# Designing a minibinder for the ribonuclease P protein component

The target is the ribonuclease P protein component of Vagococcus lutrae.

Target sequence: MKKKFRIKQEKEFREIMQLKNSFANRHLIIYIRHHNQYHHPRVGLSVGKKLGNAVKRNQVKRYLRQAMQGVFAELPPDIDIILIARPQAANLSYYEMEKNLHHVLRLADIWKDKQ

Starting binder: MSDELVESMYNEVKHLLSDELIALIKKRKKEGKSPEVFREAFFLAISGADDAEDRAIEVLKKA

A model of the two together, with the target as the first chain:
């Protein structure tokens, strides 16, 4: 994922999350800000220490980046998303992670399954 | 941002944080430390950096 599409600064996590526009399932939480000034989607990731060691956390980040890249073109063009993995996501396969991402994005009404 | 909003956010996501960080947050609150220190540490901890909780712990230790 290109650097311009990534949210990395703590200040931006704060600004987006304080809006409290959040959706969750058992494994993932997302916080959403609409109408960003960048006119393309942006994604920030957070995987906390409670999920696992550094190797496990990096694996989960890798899975989520890959799954998010797969839906990126189908997202609203000016949305910011903070995507957080809950500890229960530690042992999901890539396929399970992708399905959970799709599910939480549908809960937020920002992505639809293809028929 | 109000202290009530930050506390609400903390309660929503504190299950993501290590026991060490939670214990230190509780300790600093009992000691009457500034809400600004809590807010700084909390938002550091939930950021995407690999050392996010370590930095949050250092902020709380310096307070």
């Amino acid at each position: 994922m290109k650097k311009k599409f990534r949210i990395k600064q703590e200040k931006e996590f704060r600004e987006i999350m304080q809006l409290k526009n959040s959706f969750a399932n058992r494994h993932l939480i997302i916080y959403i800000r609409h109408h960003n000034q960048y006119h393309h989607p942006r994604v920030g990731l957070s995987v906390g220490k409670k999920l696992g060691n550094a190797v496990k956390r990096n694996q989960v980040k890798r899975y989520l980046r890959q799954a998010m890249q797969g839906v990126f073109a189908e997202l609203p063009p000016d949305i910011d998303i903070i995507l957080i993995a809950r500890p229960q996501a530690a042992n999901l396969s890539y396929y399970e992670m992708e399905k959970n991402l799709h599910h939480v994005l549908r809960l937020a009404d920002i992505w639809k399954d293809k028929q | 941002m109000s202290d009530e909003l930050v506390e609400s956010m903390y309660n929503e996501v504190k299950h993501l944080l290590s026991d060490e960080l939670i214990a230190l947050i509780k300790k600093r609150k009992k000691e009457g430390k500034s809400p600004e220190v809590f807010r700084e540490a909390f938002f550091l901890a939930i950021s995407g950096a690999d050392d996010a909780e370590d930095r949050a712990i250092e902020v709380l230790k310096k307070a």

Every structure and binding outcome here is a computed prediction, not a measurement.

## L17F, L44I and S47T

The first mutant changes the binder's loop residue L17, along with L44 and S47 in helix 3. Their original contacts are unknown, because the starting design cannot be placed reliably on the target.

For this mutant, predicted binding is far higher, and it becomes the reference, the design on which further changes are made and judged. I44 rests against target E10, T47 against E10 and F13, and F17 only grazes K50. Helix 3 plausibly gains a foothold, though this comparison cannot apportion credit.

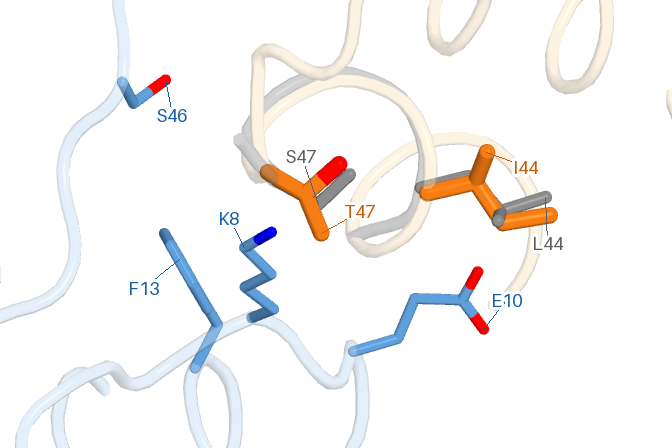
S47T and L44I near target K8, E10, F13 and S46, with old side chains gray, new ones orange and target residues blue. In every panel, a dashed line is a polar contact in that particular model; the discussion ignores those that don't recur across predictions.

## E7K

Binder E7, in helix 1, has no lasting contact with the target. Modeling suggests that with E7K the binder loses affinity. K7 finds no partner either, so contacts do not explain the result. Added positive charge may suit this lysine- and arginine-rich target poorly.

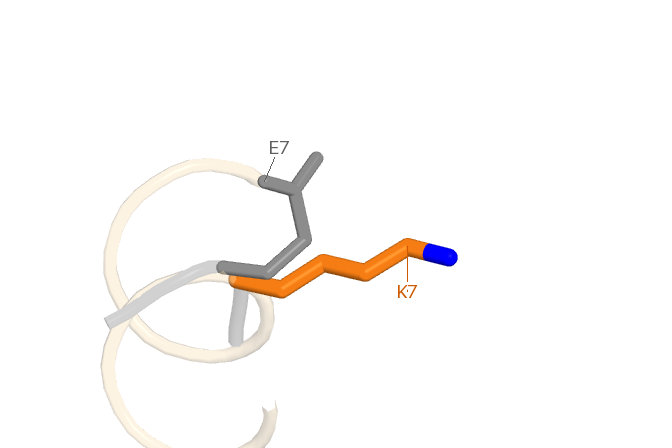
E7K, with no target residue close enough to draw.

## H15E, L16F and E53M

In helix 1, H15 hydrogen-bonds to target R86 and touches P87, while L16 lies against I84 and makes backbone hydrogen bonds with K49 and K50. E53, in helix 4, touches target K49.

For predicted binding, the combination is highly detrimental. E15 forms a salt bridge with target R86, and M53 still touches K49. F16 contacts S46, V47, G48 and I84 but lacks the backbone bonds. Binder G48 loses its hydrogen bond to target K61, and D54 its salt bridge with K49. These losses may outweigh the new contacts, but no single change can be blamed.

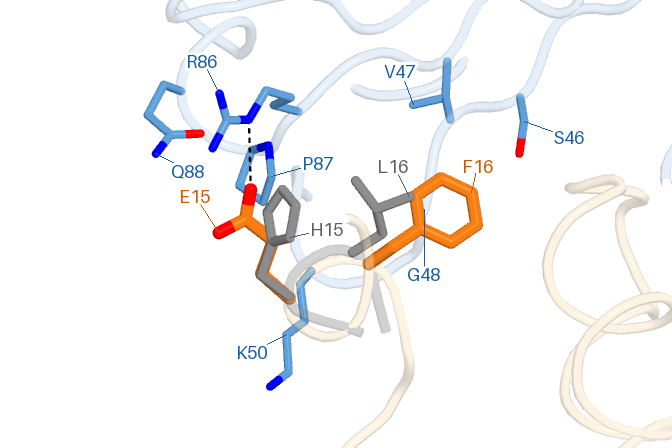
L16F and H15E near target S46, V47, G48, K50, R86, P87 and Q88.

## M9W

Binder M9, in helix 1, nestles against target M17 and Q18. M9W is expected to weaken the complex greatly. W9 keeps both partners and hydrogen-bonds to the M17 backbone, but binder S8 and E12 lose their bonds to target K20, and binder R39 comes near the like-charged target R14. The bulky ring probably shifts the helix.

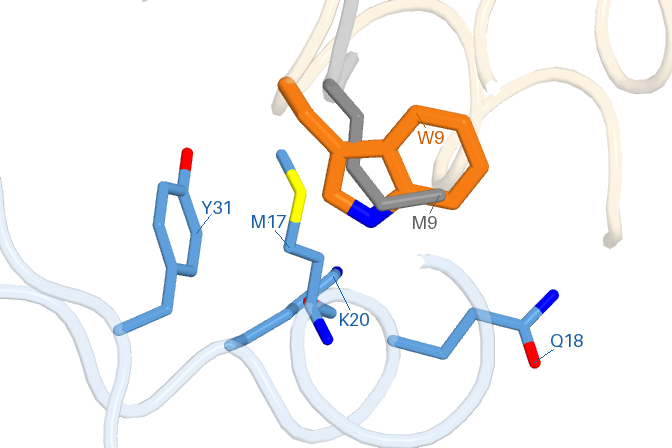
M9W beside target M17, Q18, K20 and Y31.

## R55N

Binder R55, in helix 4, forms a salt bridge with target E10. Scored against the target, R55N shows a loss in predicted affinity. Asparagine is shorter and uncharged and holds no contact, so the missing bridge is the likely cause.

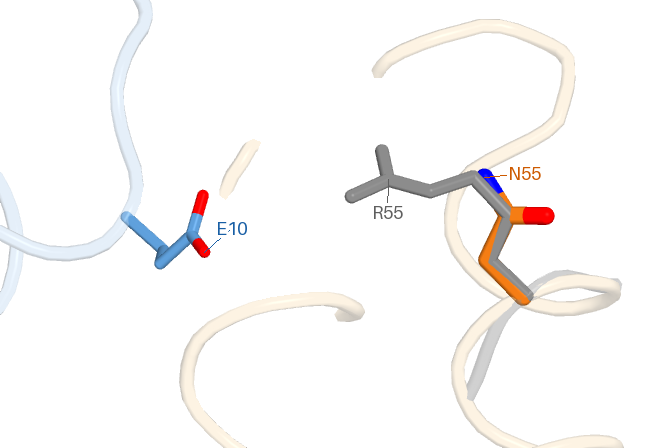
R55N near target E10.

## T47H

Binder T47 sits against target E10 and F13. For T47H, computed binding is much lower. H47 keeps those partners and adds hydrogen bonds with target K8 and S46. However, binder I44 leaves E10, and L16 loses its backbone bond to target K49. The ring may be too large to fit without displacing other contacts.

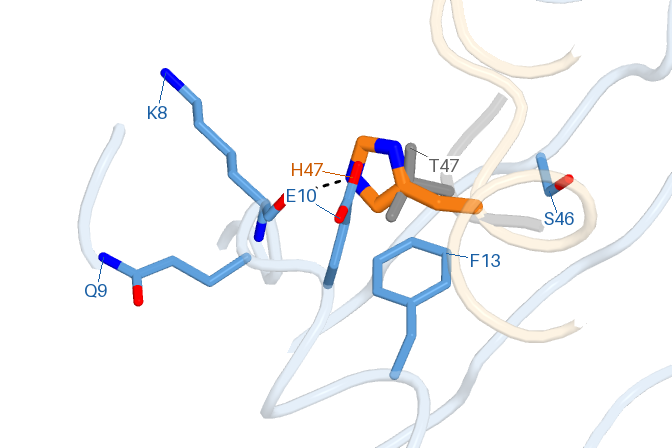
T47H among target K8, Q9, E10, F13 and S46.

## M9D, E12Q and T47F

Binder M9 touches target M17 and Q18, and T47 touches E10 and F13. E12, in helix 1, forms a salt bridge with target K20 and a hydrogen bond to Y31.

Modeling suggests that this mutant loses a great deal of affinity, and it has no reliable placement. A charge beside target M17, a neutralized partner for K20 and a ring at position 47 could each contribute.

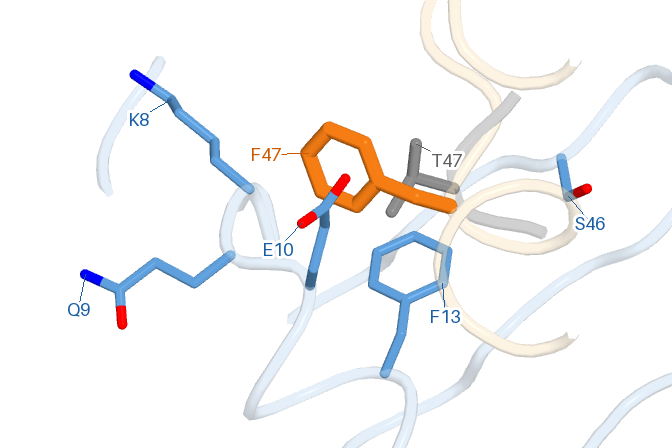
T47F with target K8, Q9, E10, F13 and S46.

## E12F, F43R and I44L

Binder E12 bonds to target K20 and Y31, while in helix 3 F43 leans on R14 and I44 on E10. For binding, these changes are predicted to be severely detrimental, and the docking becomes uncertain. Phenylalanine cannot make E12's polar bonds, and R43 might repel target R14, but the effects cannot be separated.

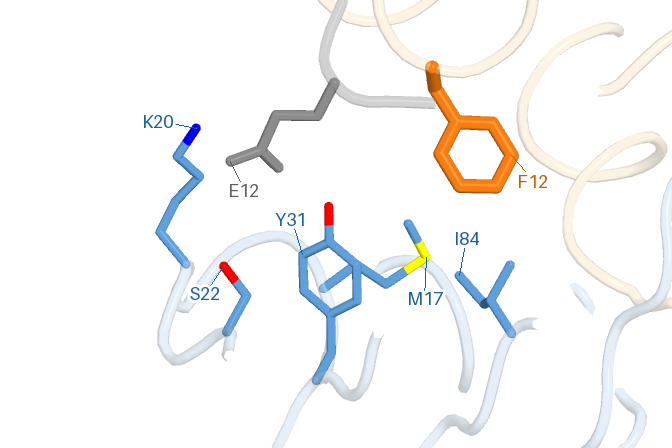
E12F, laid onto the reference's pose, near target M17, K20, S22, Y31 and I84.

## M9Y

This mutant returns to binder M9, which contacts target M17 and Q18. Note that M9Y is expected to leave the complex much weaker. Y9 keeps both contacts and reaches target Y31, but binder M1 and L5 come away from Q18, and R39 again approaches target R14. As with tryptophan, a rigid ring seems to unsettle its neighbors.

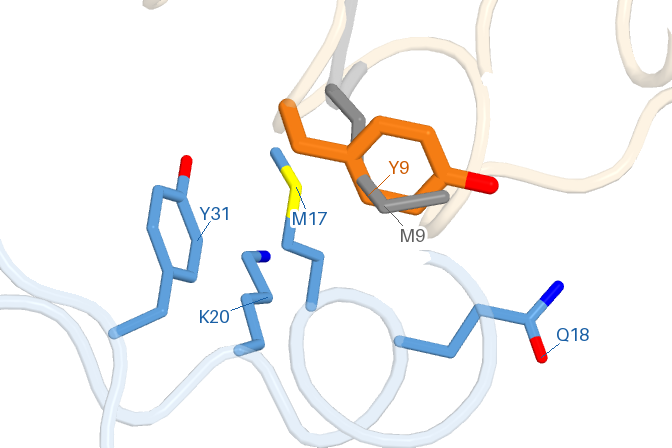
M9Y beside target M17, Q18, K20 and Y31.

## T47S

T47S restores the starting residue where threonine meets target E10 and F13. The mutant shows a large loss in computed affinity. S47 only brushes target E10, F13 and S46, and binder I46 loses contact with F13.

Serine lacks just threonine's methyl group, which probably fills the space beside F13. This isolates one of the first mutant's changes and, together with T47H, suggests a narrow size requirement.

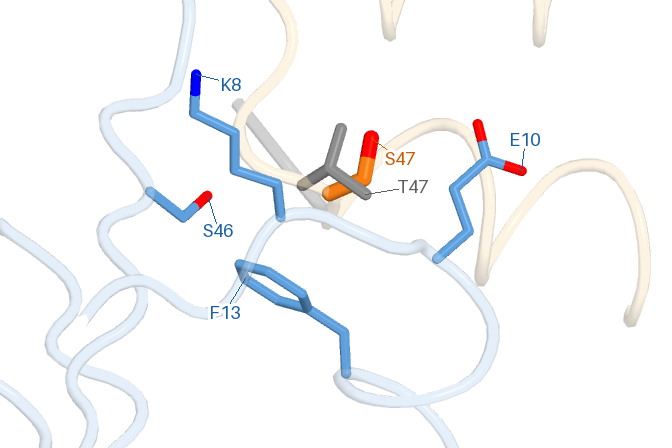
T47S near target K8, E10, F13 and S46.

## V13S

Binder V13, in helix 1, lightly touches target I29, Y31 and I84. For V13S, predicted binding is lower. S13 keeps no stable contact, and binder E12 loses its hydrogen bond to Y31. Even light nonpolar contact may help seat the helix on these strand residues.

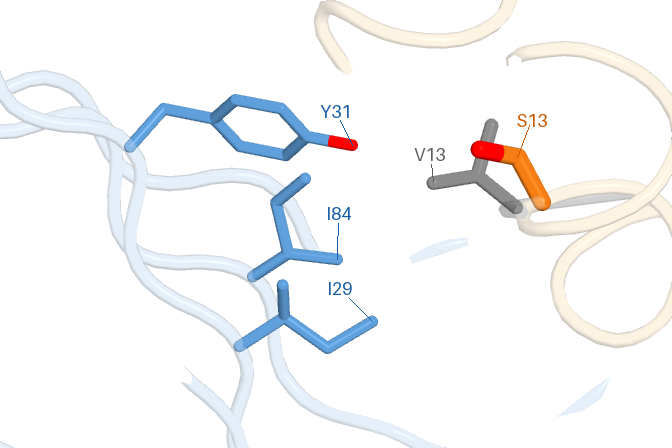
V13S facing target I29, Y31 and I84.

## S8W

Binder S8, in helix 1, hydrogen-bonds to target K20. Modeling suggests that S8W costs the binder much of its affinity. W8 lies against target K20 and Y31, but the hydrogen bond is gone, as are binder E12's salt bridge and L5's contact with K20. The ring apparently crowds out the lysine's other partners.

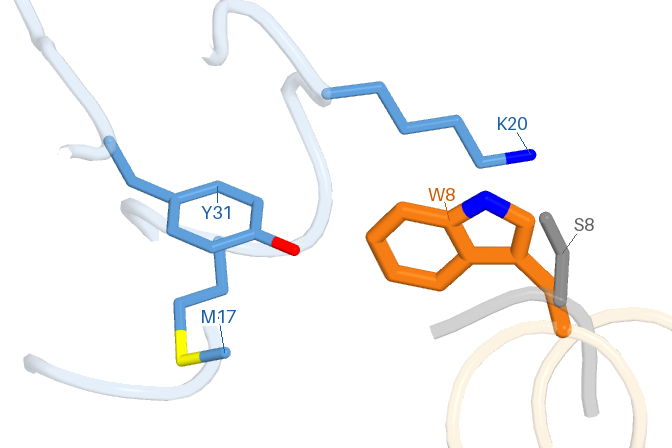
S8W near target M17, K20 and Y31.

## S8Q, F43T and E53W

Binder S8 bonds to target K20, F43 rests on R14, and E53 touches K49. For predicted binding, this set is strongly detrimental, and no dependable complex emerges. Losing the ring beside R14 or the acid beside K49 could matter, as could a longer side chain at position 8.

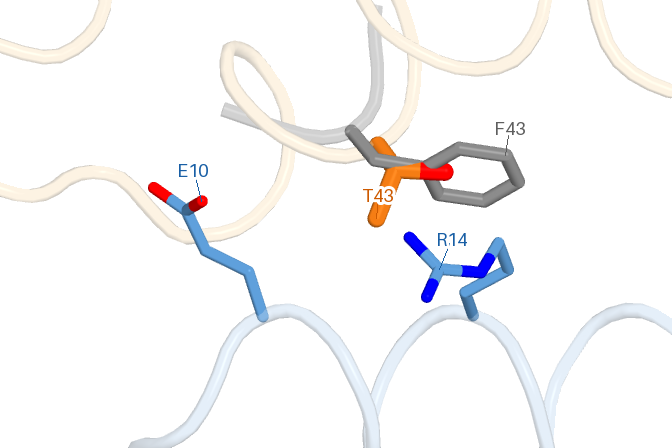
F43T near target E10 and R14.

## M9L

Here the binder's methionine, lying against target M17 and Q18, becomes leucine. M9L is expected to strengthen the complex, and this mutant becomes the reference. L9 contacts target M17, K20 and Y31, and binder V13 settles more firmly onto Y31.

Tyrosine also reached Y31, so that contact alone is not the explanation. Leucine probably supplies nonpolar surface in a shape compact enough to leave its neighbors in place.

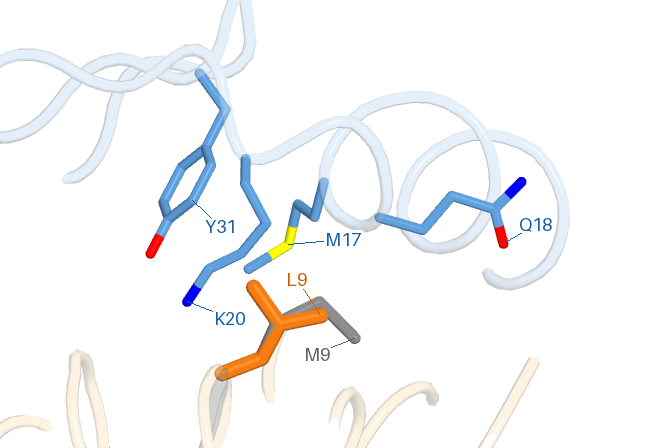
M9L beside target M17, Q18, K20 and Y31.

## L9P, E12D and F43L

Binder L9 touches target M17, K20 and Y31, E12 bonds to K20 and Y31, and F43 lies on R14. Scored against the target, the mutant shows a steep loss in predicted affinity and cannot be positioned with confidence. Proline may distort helix 1, aspartate may fall short of its partners, and leucine offers R14 no aromatic face.

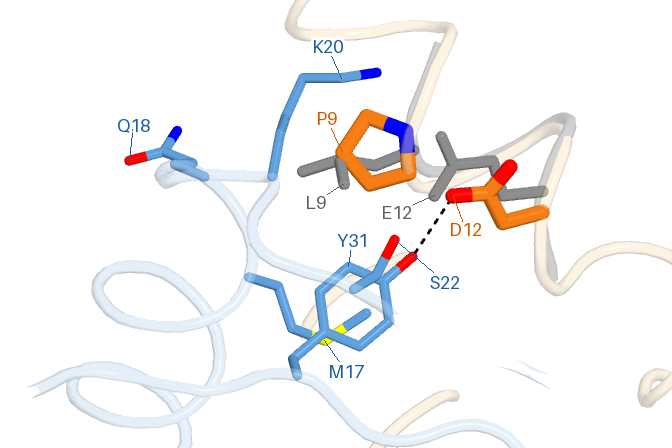
L9P and E12D near target M17, Q18, K20, S22 and Y31.

## S8G, I44Y and I46G

Binder S8 bonds to target K20, and I44 touches E10. I46, in helix 3, covers target F13 and M17 and hydrogen-bonds through its backbone to S46.

For this mutant, computed binding is far lower, with no trustworthy binding mode. The glycines remove side-chain contacts and may loosen both helices, while tyrosine could crowd E10. Their individual shares are unknown.

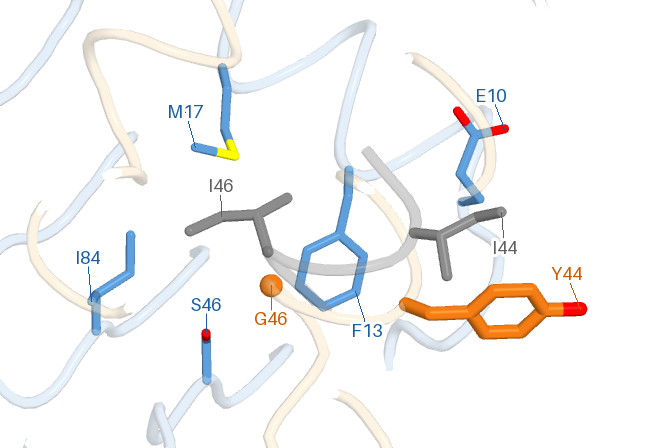
I46G and I44Y near target E10, F13, M17, S46 and I84.

## The resulting design

The best design carries M9L, L17F, L44I and S47T. Its modeled interface is confident, and its predicted binding is far better than that of the start.

Final sequence: MSDELVESLYNEVKHLFSDELIALIKKRKKEGKSPEVFREAFFIAITGADDAEDRAIEVLKKA

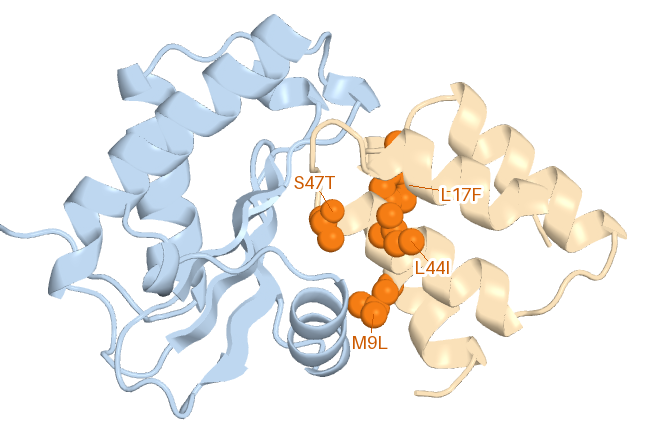
The whole final complex, with the target pale blue, the binder pale orange and side chains that differ from the start as orange spheres.

## What this target wants from a binder

The predictions favor compact side chains against the target's nonpolar surface: leucine at binder position 9 by M17 and Y31, valine at 13 by Y31, and threonine at 47 by E10 and F13. They also favor polar partners for exposed charges, with binder S8 and E12 at target K20 and binder R55 at E10.

In the model, binder H15 bonds to target R86, and D19 and D54 pair with K50 and K49. Binder L16, I46 and G48 supply backbone hydrogen bonds, while F43, I44 and I46 cover the target helix running from E10 to M17. These positions were changed only in combinations or not at all, so their needs are less certain.

The predictions disfavor bulky rings at binder positions 8, 9 and 47, serine at 13 or 47, and lysine at 7. Above all, they favor changes that preserve the surrounding interactions, since a side chain can gain contacts of its own while the modeled complex grows weaker.